# Editing a nanobody against a bacterial BolA family transcriptional regulator

The target, a bacterial BolA family transcriptional regulator: MTEHKTQLSRASRIETQLRELFSPVHFVLTDQSSQHAGHAGARPGGETHYHLSMHAAAFQGLSRVARQRLVYDALREEFDTGLHALTLDLKEAAGA

The starting nanobody, numbered sequentially along the chain: QVQLQESGGGLVQAGGSLRLSCAASEHISRIYTVGWFRQAPGKEREFVAAIFVRIGTTYYADSVKGRFTISRDNAKRTQYLQMSSLKPEDTAVYYCAAQSRYGLPMTVENIAYWGQGTQVTVSS

In silico complex, binder last:
Amino acid sequence: MTEHKTQLSRASRIETQLRELFSPVHFVLTDQSSQHAGHAGARPGGETHYHLSMHAAAFQGLSRVARQRLVYDALREEFDTGLHALTLDLKEAAGA
Amino acid sequence: QVQLQESGGGLVQAGGSLRLSCAASEHISRIYTVGWFRQAPGKEREFVAAIFVRIGTTYYADSVKGRFTISRDNAKRTQYLQMSSLKPEDTAVYYCAAQSRYGLPMTVENIAYWGQGTQVTVSS
């Protein structure tokens, strides 16, 4: 074996990348692919539709659209390789 | 290896203005937040301003809001700090800083790259 083969799921890759970039205090990623079987972008094996709930300090002072742009930019490679839909609930870090 | 180089420091009278620049020595695709810190004699290094490289959103310490403006030219890999209405208490060494994440607040512990520092002295 010339190198390690990583067979991370899309969900695992997304979680790793977003945790490194945003250090969220809340992170929940839900695979919704089975709920969209037969729709545009659905694929055998799923991994195409997700909902993300994430709270991070970096979102403080950002509009909803600005928060979304940061996340979509970070996950561009995933969209290029089969991520079809990602719905977002992005909040700043909770104070108390 | 990334190197950050500040320029534009100097001596200025109170009420005056200066523009600091900080250029990176090479492309930094993994830098997401850049900013400025300062350190006055006998004090700890403190946050001044930050900008998110990808979307241009800016953040300021309360002590400089309304007087300082951070900006960035991504093509030149250079950030700027426009300082106006300078006060003697702004006297410090100013350091350019970069993070490989969207960490806010920027703290000394979370900085991936530092510049060498440039002296700003504001005379009364």

Every structure and binding verdict here came from computed predictions of the interface, not from measurement.

## Variant 1

With I55L, R101I and Y102G applied, predicted binding was reduced, and the starting design remained the incumbent. In the binder's CDR3, Arg101 had hydrogen-bonded to target Ser23, while Tyr102 had paired backbones with target Leu21 and packed against Phe22 and Leu70. Their replacements made almost no contact. The pose shifted, moving CDR2 residue 55 from target Leu62 and Leu70 to Leu21 and Phe22.

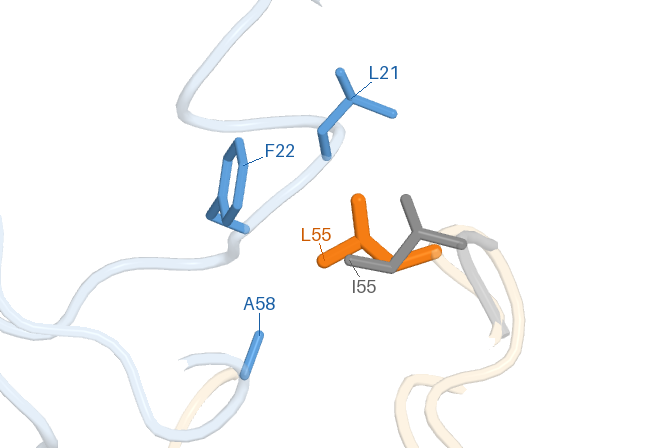
I55L near target Leu21, Phe22 and Ala58, with the old binder laid onto the new pose (old side chain gray, new orange, target blue). Only one of the repeated predictions is pictured each time, with dashes for its possible hydrogen bonds; the text follows the consensus of the predictions, so the two can differ.

## Variant 2

F52L, I55Q, Y59V and Y102T were expected to weaken binding greatly. No reliable pose emerged. The binder's Phe52, Ile55 and Tyr102 had all rested on target Leu70, so smaller or more polar replacements may have left that hydrophobic side chain poorly covered.

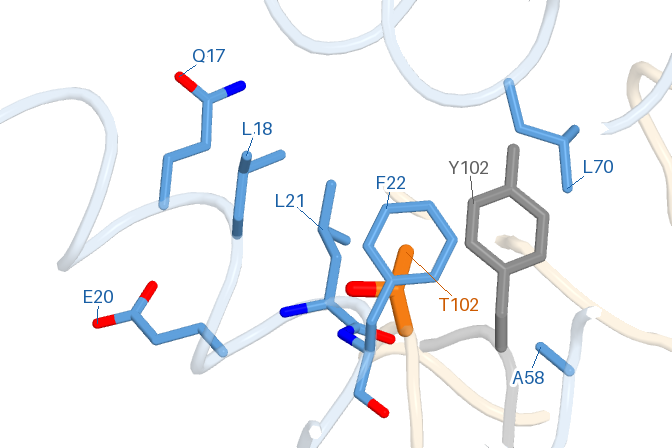
Y102T laid onto the earlier pose, near target Leu21, Phe22 and Leu70.

## Variant 3

Once Y32Q, R54L and L104P went in, the incumbent was outperformed in the prediction, and all three were kept. Binder residue 54 traded a salt bridge with target Asp73 for packing against Arg69, Leu70 and Asp73. In CDR3, Pro104 settled against target Ala57 and Ala58, which leucine had only grazed, while CDR1's Gln32 mostly gave up tyrosine's contact with target Leu21. The added nonpolar packing plausibly outweighed the losses, though no edit could be credited alone.

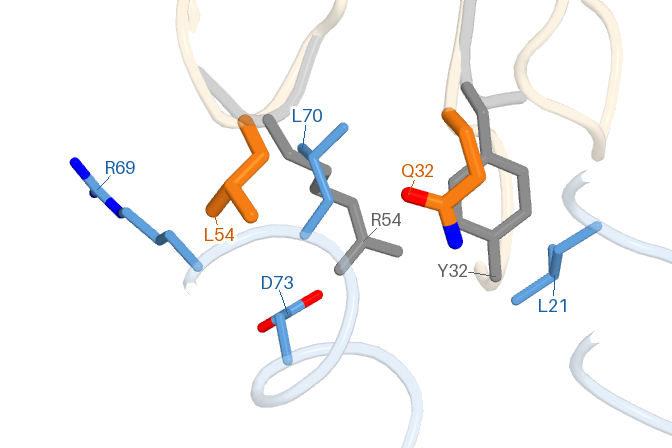
R54L and Y32Q with target Leu21, Arg69, Leu70 and Asp73.

## Variant 4

With I55V, G103D, T107R and V108E applied, modelled binding was enhanced, making this the incumbent. The binder's shorter Val55 retained contact with target Arg69 and Leu70 and exchanged Leu62 for Ala66. Its Asp103 only brushed target Ser23, and positions 107 and 108 made no consistent contact before or after. These small changes did not clearly explain the gain.

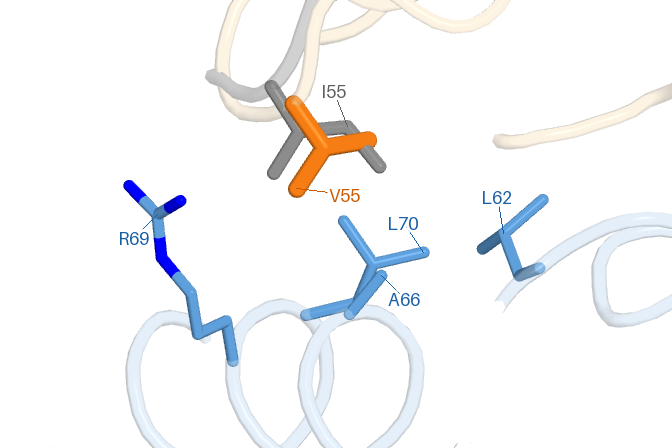
I55V among target Leu62, Ala66, Arg69 and Leu70.

## Variant 5

R101L was expected to weaken binding sharply. The binder's Arg101 had hydrogen-bonded to target Ser23 and the backbone of Glu20, whereas leucine merely leaned on target Leu21. Its side chain cannot donate hydrogen bonds, which probably made it a poor match for this polar spot.

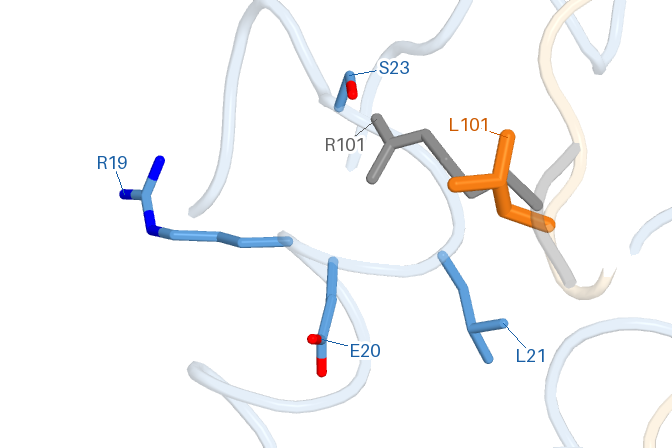
R101L beside target Glu20, Leu21 and Ser23.

## Variant 6

Against T57W, R101Y and P104Y, the incumbent was by far the better predicted binder. The variant could not be placed with confidence. Besides losing Arg101, the binder gained large rings where Thr57 had met target Leu62 and Pro104 had met Ala57 and Ala58, so crowding may have contributed.

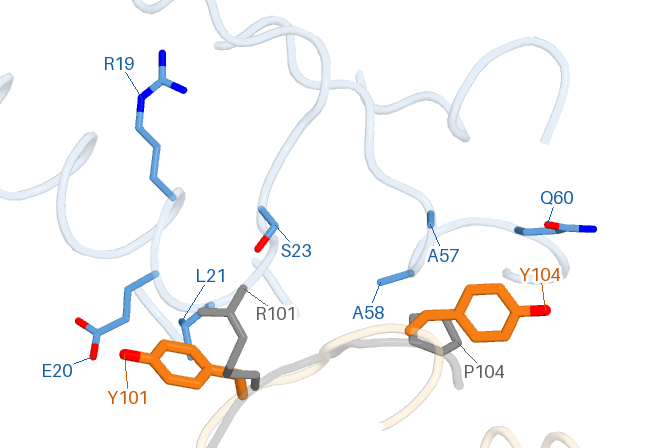
P104Y and R101Y laid onto the earlier pose, near target Glu20, Ser23, Ala57 and Ala58.

## Variant 7

With F52G, L54F, T57I and Y102L applied, computed binding fell steeply. The pose became uncertain. The binder lost the rings of Phe52 and Tyr102, which had together covered target Phe22, Ala58 and Leu70, and a new ring at position 54 apparently could not compensate.

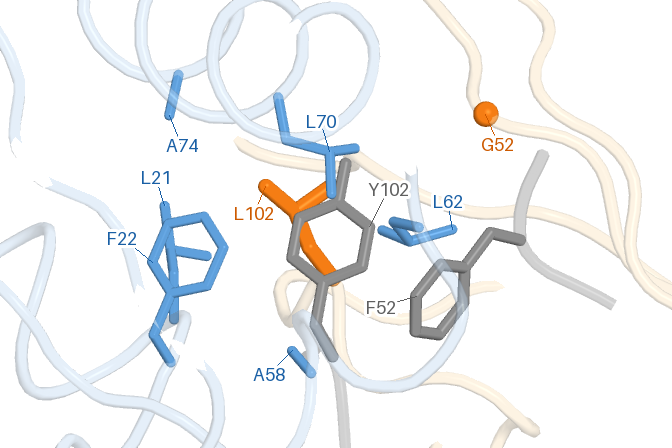
Y102L and F52G near target Phe22, Ala58 and Leu70.

## Variant 8

T57I, Y59N and S100L were expected to make binding much weaker. No dependable pose was found. In the incumbent's CDR2, Thr57 lay against target Leu62 and Tyr59 hydrogen-bonded to the backbone of target Ala58, a reach that the shorter asparagine might not manage. Binder Ser100 had only skimmed target Leu21, and the blame could not be divided.

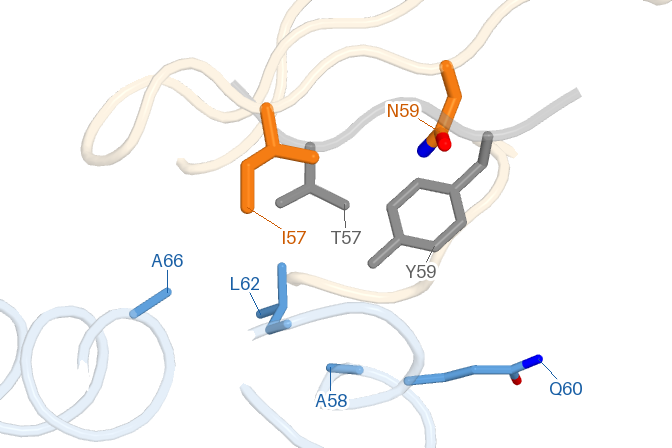
T57I and Y59N near target Ala58, Gln60 and Leu62.

## Variant 9

When Y102E was tried alone, the incumbent remained the far stronger predicted binder. The variant had no trustworthy pose. Glutamate could in principle keep the backbone hydrogen bond to target Leu21, so the likelier problem was swapping an aromatic ring for a charge against hydrophobic Phe22 and Leu70.

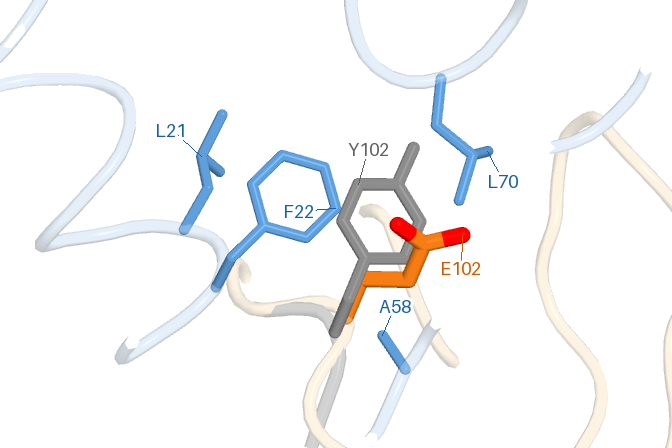
Y102E laid onto the earlier pose, near target Leu21, Phe22 and Leu70.

## Variant 10

With L54N, T57I, S100D and P104L applied, predicted binding was greatly reduced. The model could not settle on a pose. Polar asparagine replaced the binder leucine lying against target Arg69, Leu70 and Asp73, and position 104 lost the proline that had fitted against Ala57 and Ala58. Either could have mattered, as could the other two edits.

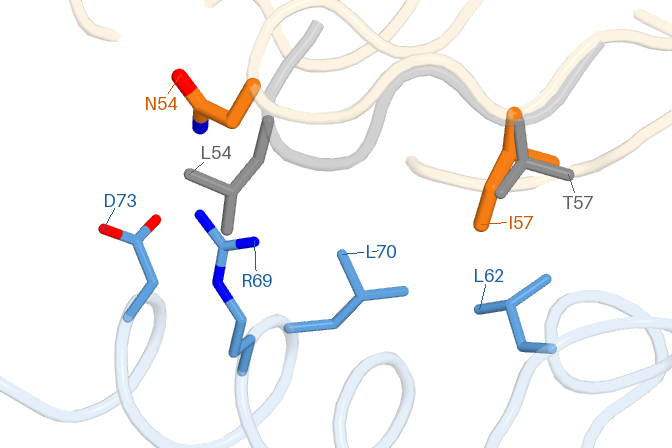
T57I and L54N laid onto the earlier pose, near target Leu62, Arg69, Leu70 and Asp73.

## Variant 11

L54G was expected to weaken binding severely. Without a side chain, this CDR2 position lost its hold on target Arg69, Leu70 and Asp73. That suggested leucine's packing along the target helix mattered, although glycine may also have loosened the loop.

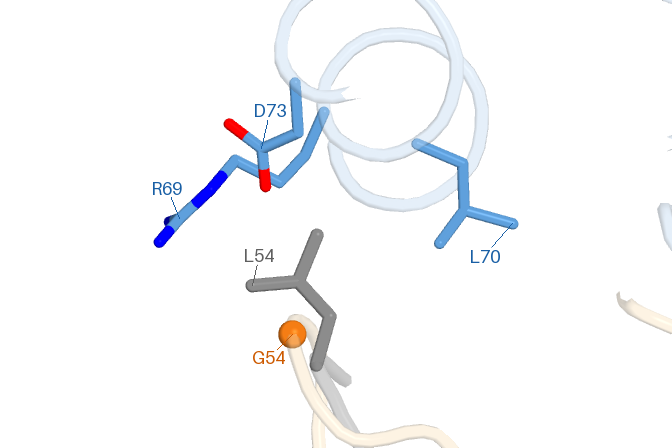
L54G opposite target Arg69, Leu70 and Asp73.

## Variant 12

Set against L54W, the incumbent was again much the better binder in the prediction. Tryptophan left no convincing pose. Since glycine had also fared badly, the site at target Arg69, Leu70 and Asp73 seemed to need some packing without accommodating a bulky, rigid ring.

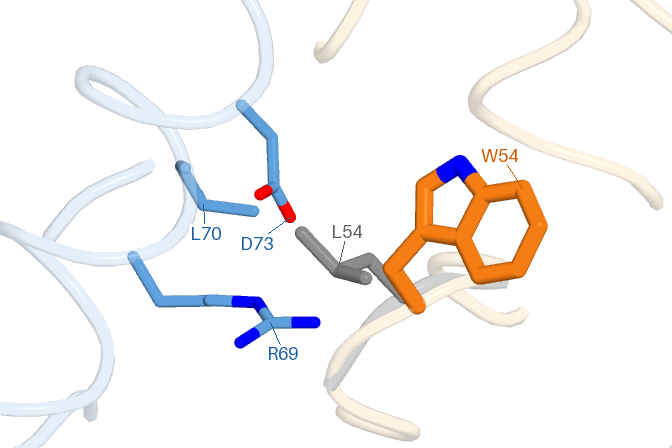
L54W beside target Arg69, Leu70 and Asp73.

## Variant 13

With P105R applied, predicted binding was enhanced, and the variant became the incumbent. Neither residue at this CDR3 position touched the target consistently. Elsewhere, binder Phe52 gained contact with target Leu62, and binder Tyr59 moved its hydrogen bond from the backbone of target Ala58 to that of Gln60, against which it also packed. The benefit seemed indirect, perhaps because removing proline let the binder reseat.

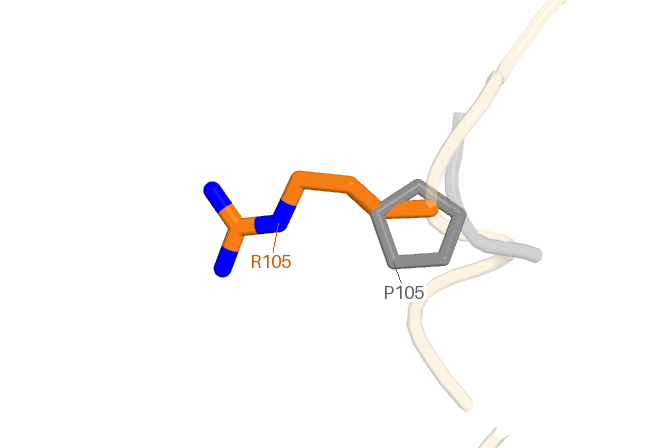
P105R, with no target residue close enough to be drawn.

## Variant 14

V55P was expected to weaken binding. Binder residue 55 moved from target Leu70 to Leu62, while its neighbours Phe52 and Leu54 both lost Leu70, and Leu54 lost Arg69 too. Proline's constrained backbone probably reshaped CDR2. New contacts from binder Arg101 to the backbone of target Arg19, and from Tyr102 to target Leu21, did not make up the difference.

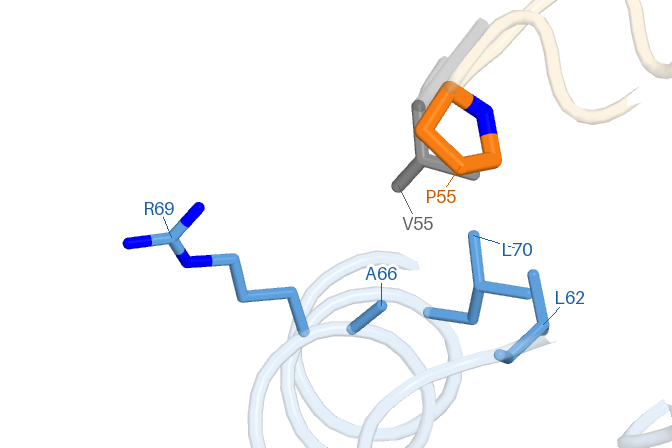
V55P among target Leu62, Ala66, Arg69 and Leu70.

## Variant 15

Faced with T57K, R101Y and R107Q, the incumbent stayed far ahead in predicted binding. The variant's placement was unreliable. The binder lost the arginine that had bonded to target Glu20 and Ser23, and gained a charge where Thr57 had met hydrophobic target Leu62. Both were plausible costs, whereas binder residue 107 had made no lasting contact.

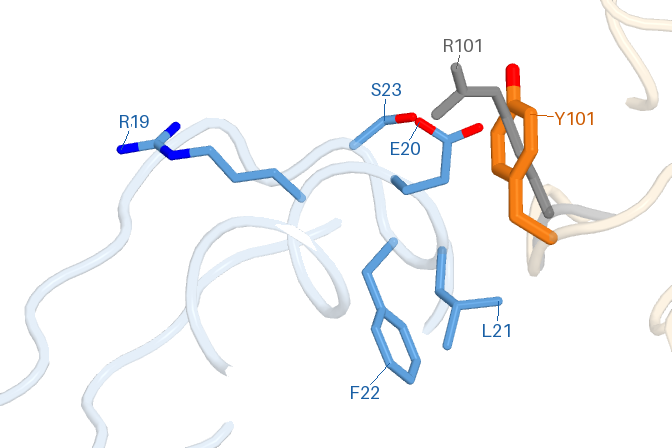
R101Y laid onto the earlier pose, near target Glu20, Leu21 and Ser23.

## Variant 16

With F52W, V55I and S100L applied, modelled binding dropped sharply. No credible pose remained. All three edits added bulk, notably at binder Phe52, which had nestled among target Ala58, Leu62 and Leu70. Isoleucine at position 55 had been compatible with earlier poses, so tryptophan or Leu100 seemed the likelier cause.

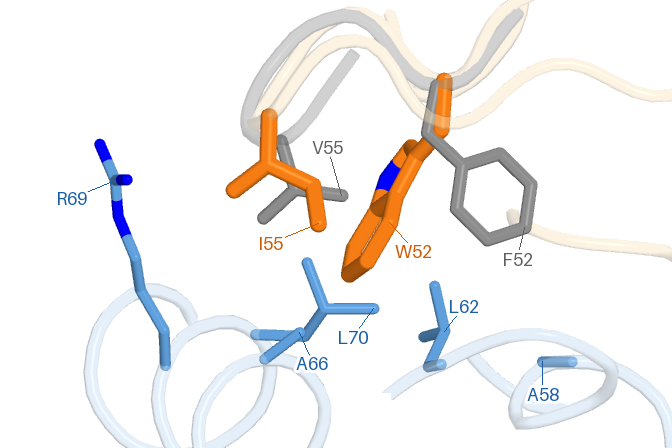
F52W and V55I laid onto the earlier pose, near target Ala58, Leu62 and Leu70.

## Variant 17

Y102K was expected to weaken binding drastically. Like glutamate before it, lysine yielded no well-defined pose. With both charges faring badly, the binder appeared to depend on tyrosine's broad, uncharged ring against target Phe22 and Leu70.

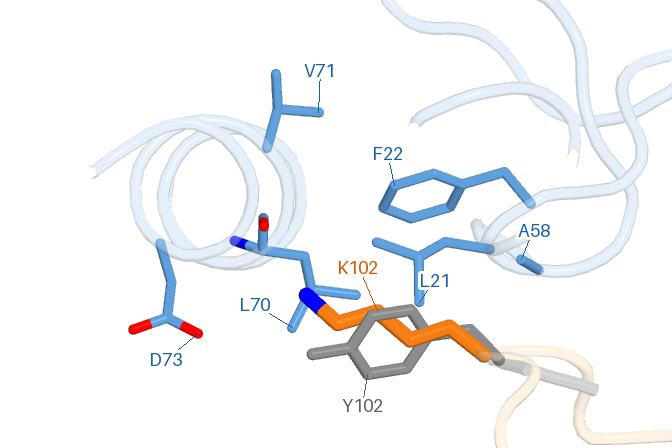
Y102K laid onto the earlier pose, near target Leu21, Phe22 and Leu70.

## Variant 18

Compared with R101F, the incumbent was the better predicted binder. Phenylalanine preserved packing against target Glu20 but lost the hydrogen bonds to its backbone and to Ser23. The penalty was milder than leucine's on an earlier incumbent, yet it again suggested that packing could not replace arginine's polar contacts.

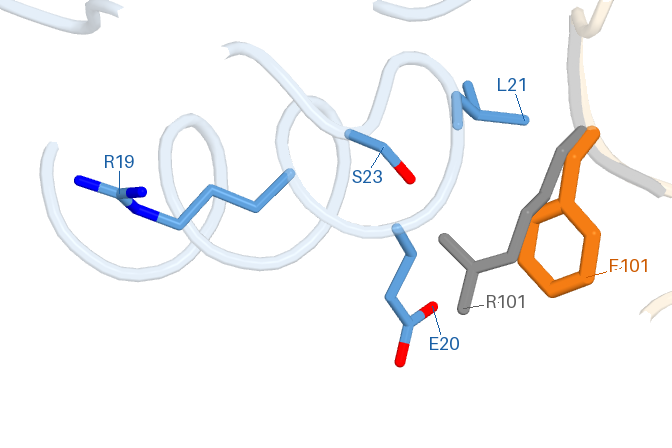
R101F beside target Glu20, Leu21 and Ser23.

## Variant 19

With Y59H, S100E, Y102D and R107K applied, computed binding was much reduced. The pose was once more unresolved. Aspartate at binder position 102 brought charge to the site facing target Phe22 and Leu70, which might have been enough by itself. Histidine may also have disturbed binder Tyr59's hydrogen bond to the backbone of target Gln60.

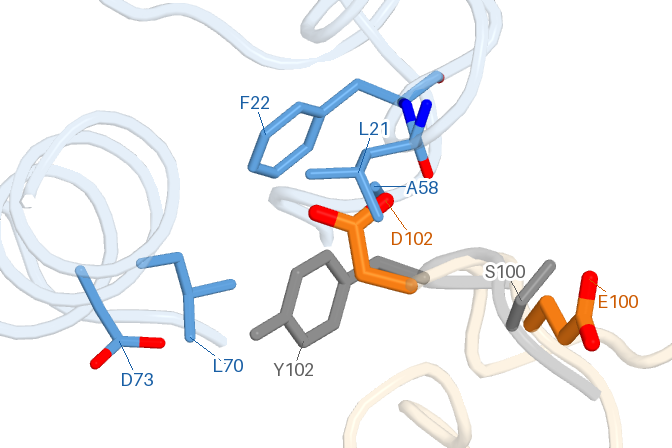
Y102D and S100E laid onto the earlier pose, near target Leu21, Phe22 and Leu70.

## What the predictions favor

The best design was variant 13, carrying Y32Q, R54L, I55V, G103D, L104P, P105R, T107R and V108E. Its modelled interface was confident, and its predicted binding was far better than the starting design's.

Its sequence: QVQLQESGGGLVQAGGSLRLSCAASEHISRIQTVGWFRQAPGKEREFVAAIFVLVGTTYYADSVKGRFTISRDNAKRTQYLQMSSLKPEDTAVYYCAAQSRYDPRMREENIAYWGQGTQVTVSS

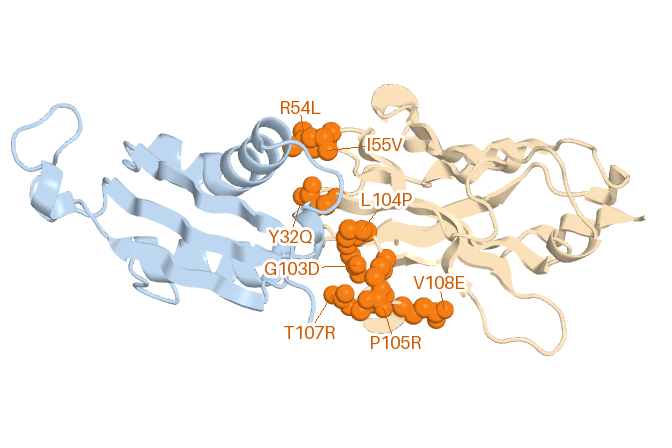
The whole final complex, with the target pale blue, the binder pale orange and side chains that differ from the start as orange spheres.

The predictions favored hydrophobic cover for target Leu70, supplied by binder Phe52, Leu54, Val55 and Tyr102. Position 102 appeared to need its aromatic ring, alongside the backbone bond to target Leu21, and either charge was strongly disfavored. Position 54 suited a medium aliphatic side chain, with glycine and tryptophan both far worse. Proline at 55 pulled CDR2 away from Leu70 and was best avoided.

Around that core, the predictions favored hydrogen bonds from binder Arg101 to target Glu20 and Ser23, which hydrophobic replacements could not supply. The best design also used binder Tyr59 to reach the backbone of target Gln60, and compact Thr57 and Pro104 against target Leu62 and the Ala57–Ala58 pair. Those three positions and Phe52 were only edited in combination, so their preferences were less certain. Away from the contacts, arginine was favored over proline at binder position 105, apparently through its effect on the rest of the interface.